# Designing a minibinder against a DUF4189 domain-containing protein

Target, from Pseudomonadota: MFRFLFLFYIFISISYGSDQKGNTFIQQLLEWNIDYKKLDKFKSGAGCMPKNKSKYEALGLSYNLADINYAKKIALQGCEQMKKKNKILNECNCEIIFINNHFVTKE

Starting design, 77 residues: ERKKLLKKAKKIVEEAVEKYKKVEKVEEEYDIDGFEVEVEKDGDNLEVEAYKNGKLLMEEHKDNDNSYFIAFAQVSQ

Modelled complex:
Amino acid sequence: MFRFLFLFYIFISISYGSDQKGNTFIQQLLEWNIDYKKLDKFKSGAGCMPKNKSKYEALGLSYNLADINYAKKIALQGCEQMKKKNKILNECNCEIIFINNHFVTKE
Amino acid sequence: ERKKLLKKAKKIVEEAVEKYKKVEKVEEEYDIDGFEVEVEKDGDNLEVEAYKNGKLLMEEHKDNDNSYFIAFAQVSQ
Repeated sequence: MFRFLFLFYIFISISYGSDQKGNTFIQQLLEWNIDYKKLDKFKSGAGCMPKNKSKYEALGLSYNLADINYAKKIALQGCEQMKKKNKILNECNCEIIFINNHFVTKE
Repeated sequence: ERKKLLKKAKKIVEEAVEKYKKVEKVEEEYDIDGFEVEVEKDGDNLEVEAYKNGKLLMEEHKDNDNSYFIAFAQVSQ
């Protein structure tokens, strides 16, 4: 019976922190019927996830732009506009989640 | 379900973007399928917002054909 080895490998191989935020961003966009990975470059994604929650409360998306720095700026702007218009300013901070198809760890 | 609501909201916004992309200037508000849609265009700047029950669900902003952002809110159900 290899049940304990199977459980240990699953626990150890799960990348909680950074993989969770990236996967959540991708999955929340899929709920909107948007496949982020198929969008044309240059692109970026931004999001606002409260510390006590596992989903973004606001998302910003940019794609098919001529410049990556502009794409990042626009994605953040979209996230911040959603926070402002829905009055969730103090629940979370918008941060870059993807630059093109590269998941970004905050540091 | 929730996915159907979000898909409909996105379709409404995309159709509004397509409808007004060649319009020089517009400022309109209308209701469709329980959504309140707000459209504002001034030259190359187009903004479309879809609200449901007073909450902004989706916003698309185009600045010419080369620049736009889309913003989304989480829908709690």

The target site combined a strand (E57 to S62), a hydrophobic patch (L29, W32, I34) and a helical face running from Y70 to N86. The binder's fifth strand paired with the target strand, its first helix lay against target E31 and W32, and its glutamates E47, E49 and E59 formed salt bridges with target K85.

All structures and outcomes here were computed, and none was confirmed by experiment. Each step mutated the working design, the best so far, and was compared with it.

## Step 1: R2H/A73T

R2H/A73T was computed to be strongly unfavorable. In the binder's helix, H2 only grazed target E31, where arginine had made a salt bridge. On the fifth strand, T73 still packed on target M82 and added a hydrogen bond to the target E57 backbone, which apparently did not compensate.

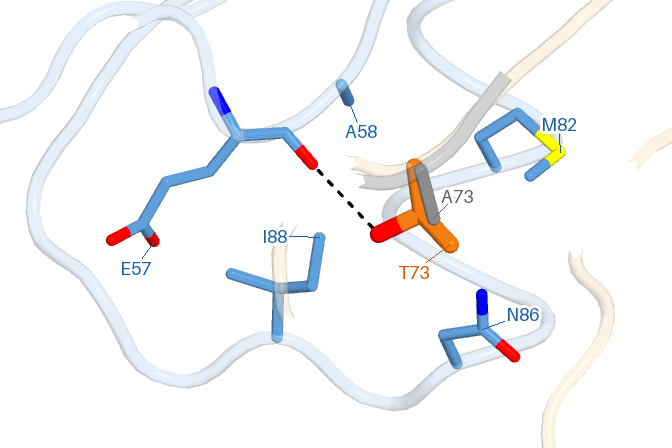
A73T near target E57 and M82, with the old side chain gray, the new one orange and target residues blue. The close-ups each come from a single predicted structure, whose polar contacts are dashed; only those that persist from model to model count as bonds in the text.

## Step 2: L56V/L57G/A73I

L56V/L57G/A73I ranked far lower, and no reliable complex was predicted. Binder L56, on the fourth strand, had packed on target M82 and K85, and A73 on M82. Reshaping these side chains may have spoiled the fit, or glycine may have weakened the binder's sheet.

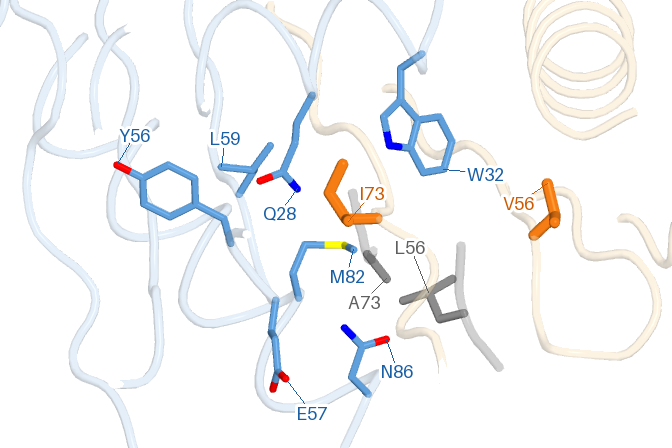
A73I and L56V near target L59, M82 and N86.

## Step 3: L56I/L57F/S67V

The calculation strongly disfavored L56I/L57F/S67V, again without a dependable binding mode. Binder L57 had only brushed the target, while S67 had rested on target Y70. This step and the last both put a β-branched residue at binder position 56, a possible cause, although both also changed L57.

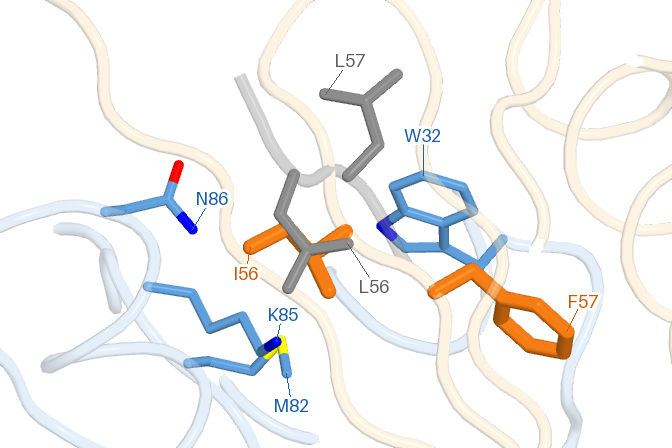
L56I and L57F near target W32, M82 and K85.

## Step 4: L6Q/Y68Q/Q74Y

L6Q/Y68Q/Q74Y was expected to enhance affinity and became the working design. Binder Q6 kept the packing on target W32 and hydrogen-bonded to the target E31 backbone. Binder Y74, just past the fifth strand, retained its contacts with target E57 and added packing on target K55, whose long side chain can support a ring. These gains may have outweighed binder Q68's loss of packing on target Y63.

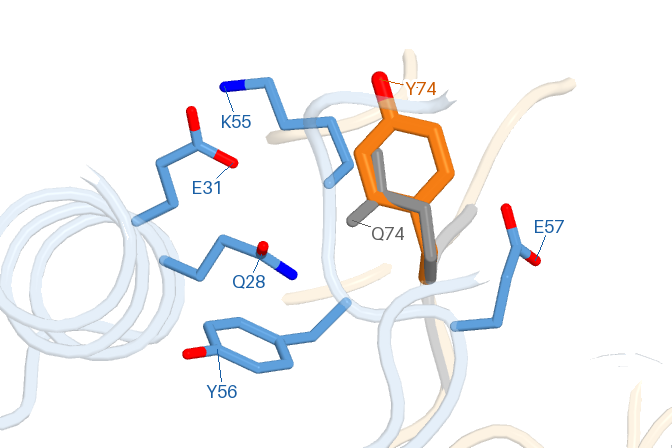
Q74Y near target K55, Y56 and E57.

## Step 5: E49I/Y74I

E49I/Y74I was predicted to be highly damaging. Isoleucine on the binder's third strand could not keep the salt bridge to target K85. Binder I74 lost the packing on target K55 and E57, along with the backbone hydrogen bond. Either loss could explain the decline.

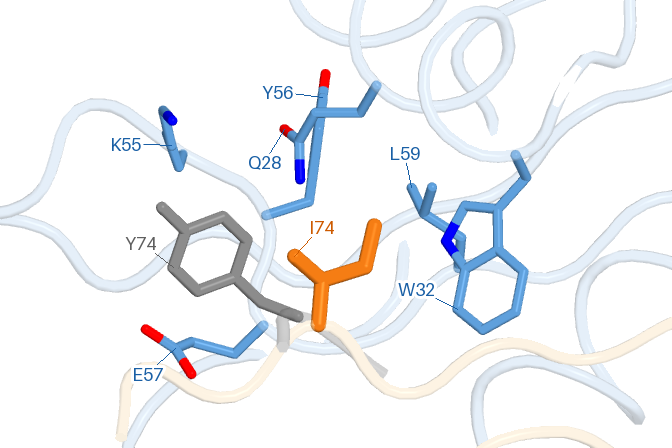
Y74I near target Q28, K55 and E57.

## Step 6: R2E/K10L

R2E/K10L was expected to reduce affinity sharply. Reversing the charge at binder position 2 removed the salt bridge to target E31. Binder K10 had packed on target W32 and I34 and hydrogen-bonded to the backbone of W32 and N33. Leucine, with no amino group, kept only the I34 contact.

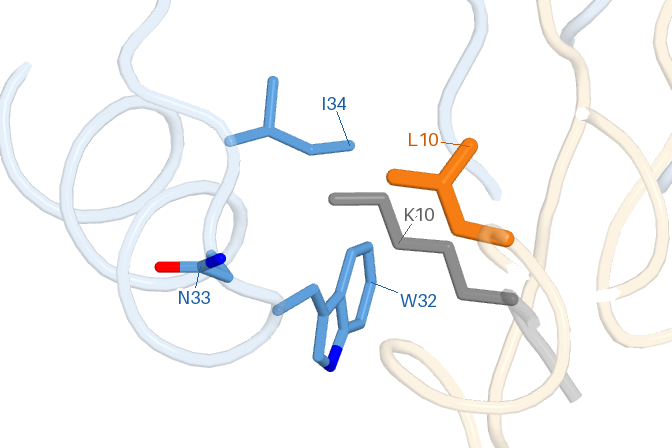
K10L near target W32, N33 and I34.

## Step 7: N66Q/F69Y

N66Q/F69Y was computed to be favorable and was carried forward. On the fifth strand, the longer Q66 reached the target where asparagine had not, hydrogen-bonding to the N64 backbone and packing on L65. Binder Y69 kept the ring against target I74 and G78 and also touched Q77. The two contributions could not be separated.

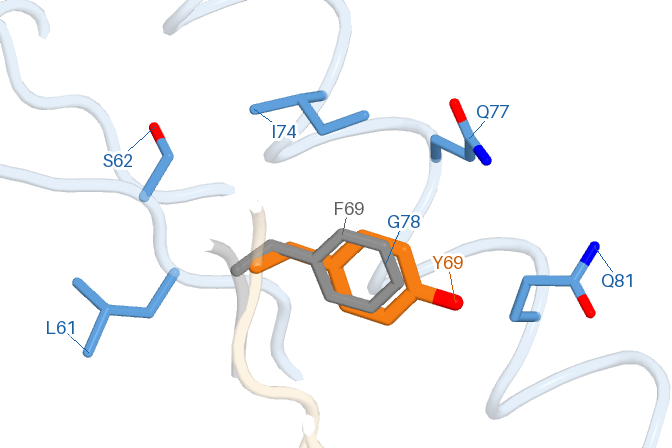
F69Y near target I74, Q77 and G78.

## Step 8: K7R/F72L

K7R/F72L ranked lower. Binder F72 had packed among target L29, W32, I34, L59 and L61. The smaller leucine kept its backbone bond to L59 but packed only on W32, probably underfilling the pocket. New hydrogen bonds from binder R7 to the backbone of target L30 and E31 did not rescue the variant.

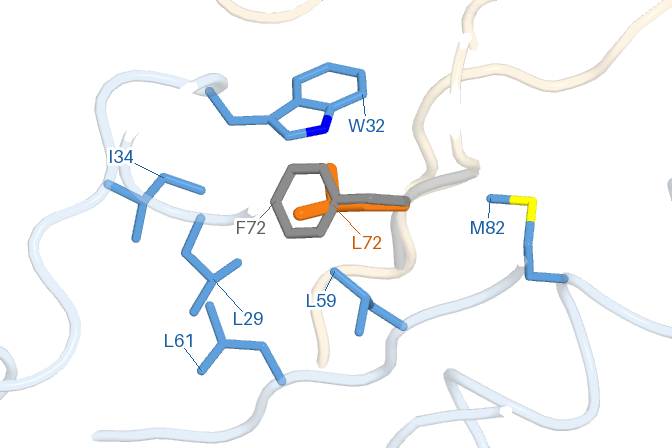
F72L near target L29, W32, I34, L59 and L61.

## Step 9: Q6R/E47R/E59K

Q6R/E47R/E59K was strongly disfavored by the calculation. Binder R6 still packed on target E31 and W32, but R47 and K59 gave up salt bridges to target K85, and binder R2 lost its own to E31. Placing positive charges near a lysine was probably costly, even though binder K59 hydrogen-bonded to target Q81.

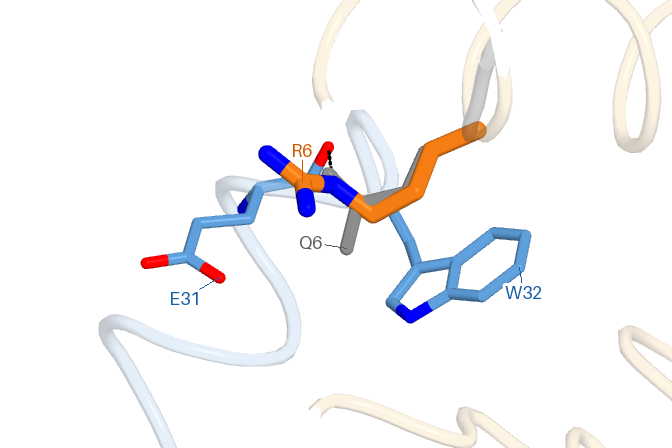
Q6R near target E31 and W32.

## Step 10: L56I/Q68N/Y74P

L56I/Q68N/Y74P ranked much lower, with no trustworthy placement of the binder. Besides altering binder L56 again, it shortened Q68, which in the working design hydrogen-bonded to target Y70. Proline also removed the ring and backbone NH of binder Y74, beside target E57. Any of these might have contributed.

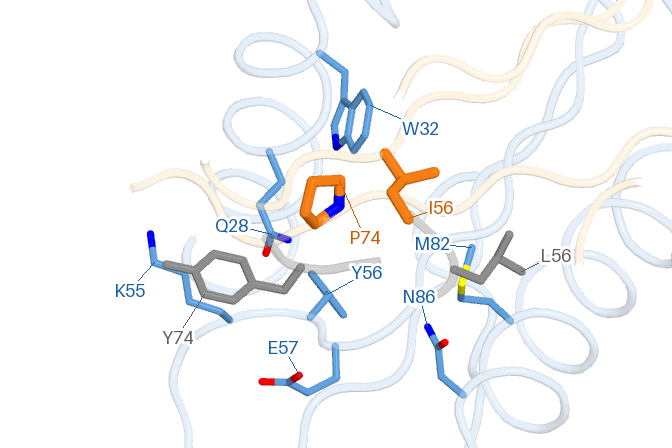
Y74P and L56I near target E57 and M82, with the variant overlaid on the earlier design's pose.

## Step 11: Y51W/S67I

Y51W/S67I was predicted to be tolerated, ranking about level, and was not adopted. Binder W51 packed on target K85 and binder I67 on target Y63, where the original residues had made only glancing contact. Extra packing at these margins brought no net gain.

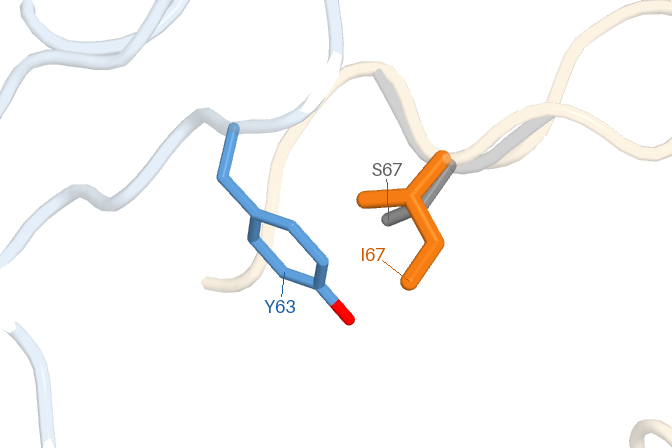
S67I near target Y63.

## Step 12: D65G/F72L

D65G/F72L was computed to be unfavorable. Binder loop position 65 made no lasting target contact with either residue, while L72 again packed only on target W32. The underfilled pocket was the likelier cause.

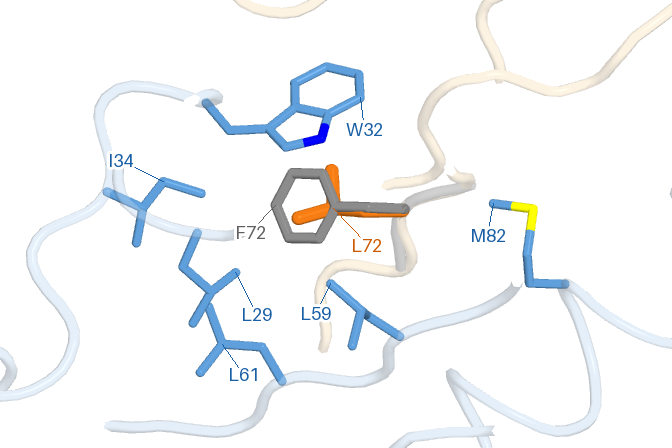
F72L near target W32, L59 and L61.

## Step 13: E59L/S76E

E59L/S76E was expected to reduce affinity. Binder L59 packed on target K85 but could not pair with its charge. In the binder's tail, E76 brought a negative charge close to target E57, where serine had made no steady contact. Both changes plausibly worsened the electrostatics.

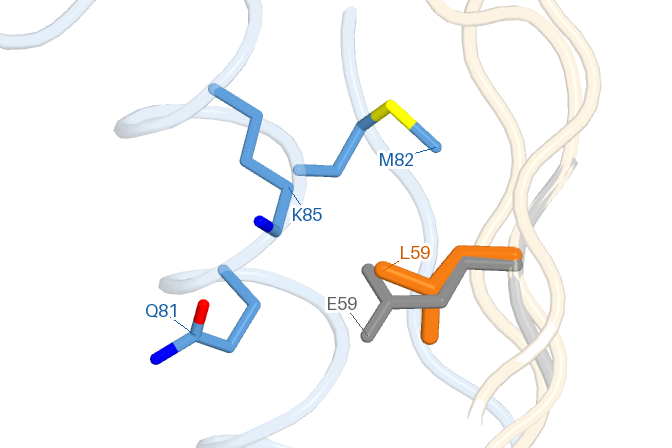
E59L near target Q81, M82 and K85.

## Step 14: M58Y/I70P

M58Y/I70P was predicted to be very damaging. Binder Y58 packed on target W32 as methionine had, and P70 retained a backbone bond to target L61, so these contacts did not explain the result. Proline may have strained the fifth strand, and binder Q6, A9 and Y69 each lost some packing.

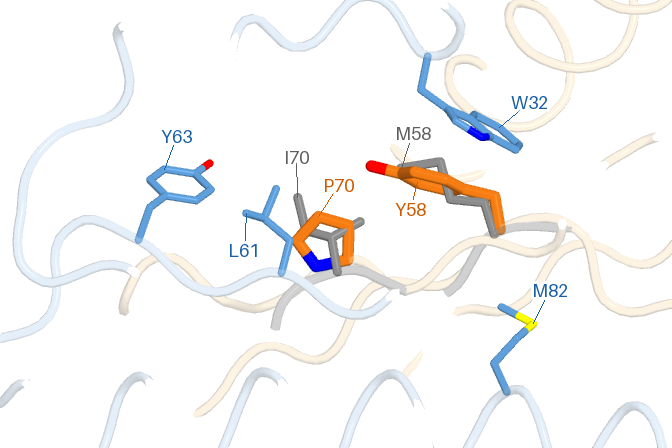
I70P and M58Y near target W32 and L61.

## Step 15: E49W/Q68Y/Y69F

The calculation disfavored E49W/Q68Y/Y69F. Binder Y68 kept the hydrogen bond to target Y70 and added packing, and F69 made the same contacts as tyrosine. However, binder W49 only packed on target K85, and the salt bridges from binder E47 and E59 vanished too, suggesting that the acidic cluster had been disrupted.

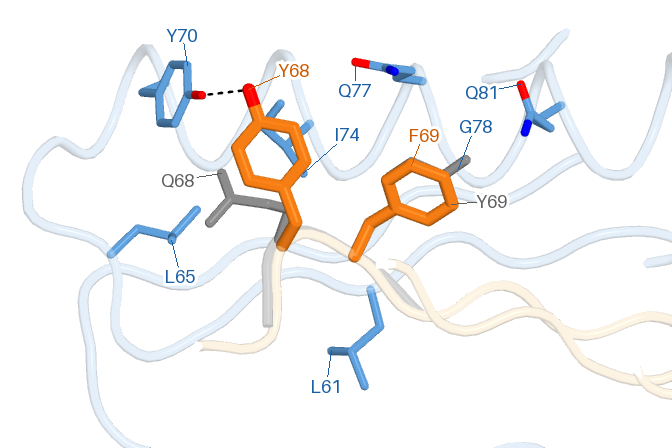
Y69F and Q68Y near target Y70, I74 and Q77.

## Step 16: A9F/E59L/Y69F

A9F/E59L/Y69F ranked far lower. Binder A9 had packed on target W32, but F9 did not, and binder K10 also lost its hold there, as though the bulky ring had displaced the helix. Binder L59 again sacrificed a salt bridge to target K85, while F69 exchanged target Q77 for Q81.

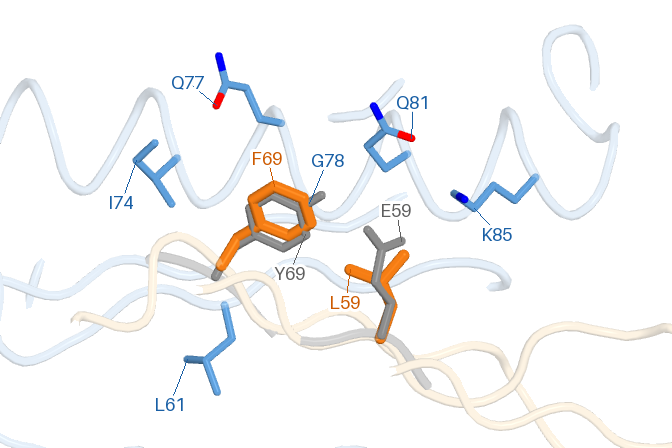
Y69F and E59L near target Q77, Q81 and K85.

## Step 17: V17I/H61A/F72L

V17I/H61A/F72L was computed to be unfavorable. Binder positions 17 and 61 had no stable target contact before or after, and L72 once more packed on target W32 alone. The same decline with different companion mutations pointed to F72L, although it was never tested singly.

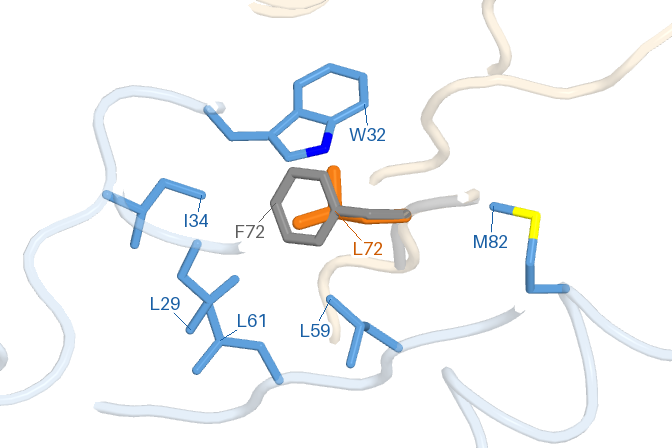
F72L near target L29, W32 and I34.

## Step 18: Y51A/K55S/Y74F

Y51A/K55S/Y74F was strongly disfavored, and the calculation found no convincing complex. Binder Y51 and K55 had only skimmed target K85 and N86, respectively, and F74 preserved an aromatic ring. The earlier contacts offered little explanation for so large an effect.

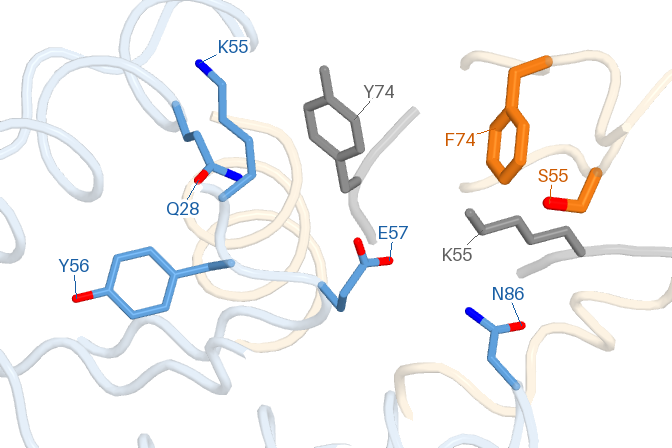
Y74F and K55S near target K55, E57 and N86, with the variant overlaid on the earlier design's pose.

## Step 19: Q6P/Q68H

Q6P/Q68H ranked lower. Binder H68 lost the hydrogen bond to target Y70. Binder P6 still packed on target E31 and W32, but proline may have distorted the helix, since binder R2, A9 and K10 all lost interactions with those residues.

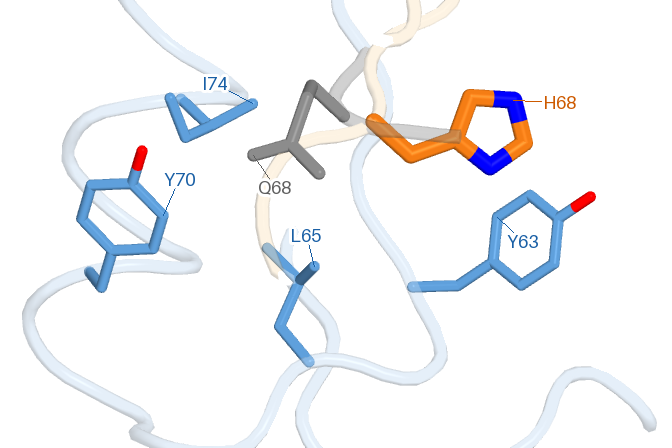
Q68H near target Y63, L65 and Y70.

## The final design

The best design came from step 7 and carried L6Q/N66Q/Y68Q/F69Y/Q74Y. It ranked far higher than the start, with a confidently predicted interface.

Final sequence: ERKKLQKKAKKIVEEAVEKYKKVEKVEEEYDIDGFEVEVEKDGDNLEVEAYKNGKLLMEEHKDNDQSQYIAFAYVSQ

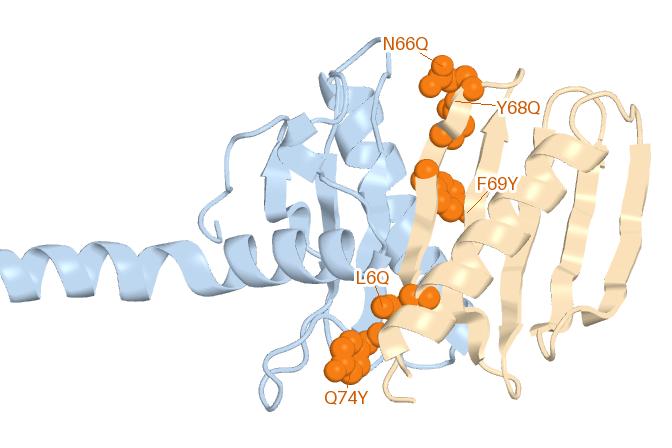
The final complex, with the target pale blue, the binder pale orange and side chains that differ from the start as orange spheres.

## What the predictions favor

The predictions favored a binder strand paired with the target's, through backbone bonds from binder positions 70, 72 and 74 to target L61, L59 and E57. Along it, they favored phenylalanine at 72 to fill the pocket beside target W32, tyrosines at 69 and 74, and glutamine at 66 to reach the target N64 backbone. Small A73 and L56 of the binder suited target M82.

Around this core, the preferred binder placed E47, E49 and E59 at target K85, R2 at target E31, and Q6, a small A9 and K10 against target W32.

Most mutations were judged only in combination, but the calculations argued against removing or reversing those charges, shrinking F72, enlarging A9, β-branching at binder position 56, and introducing proline into the interface helix or along the pairing strand.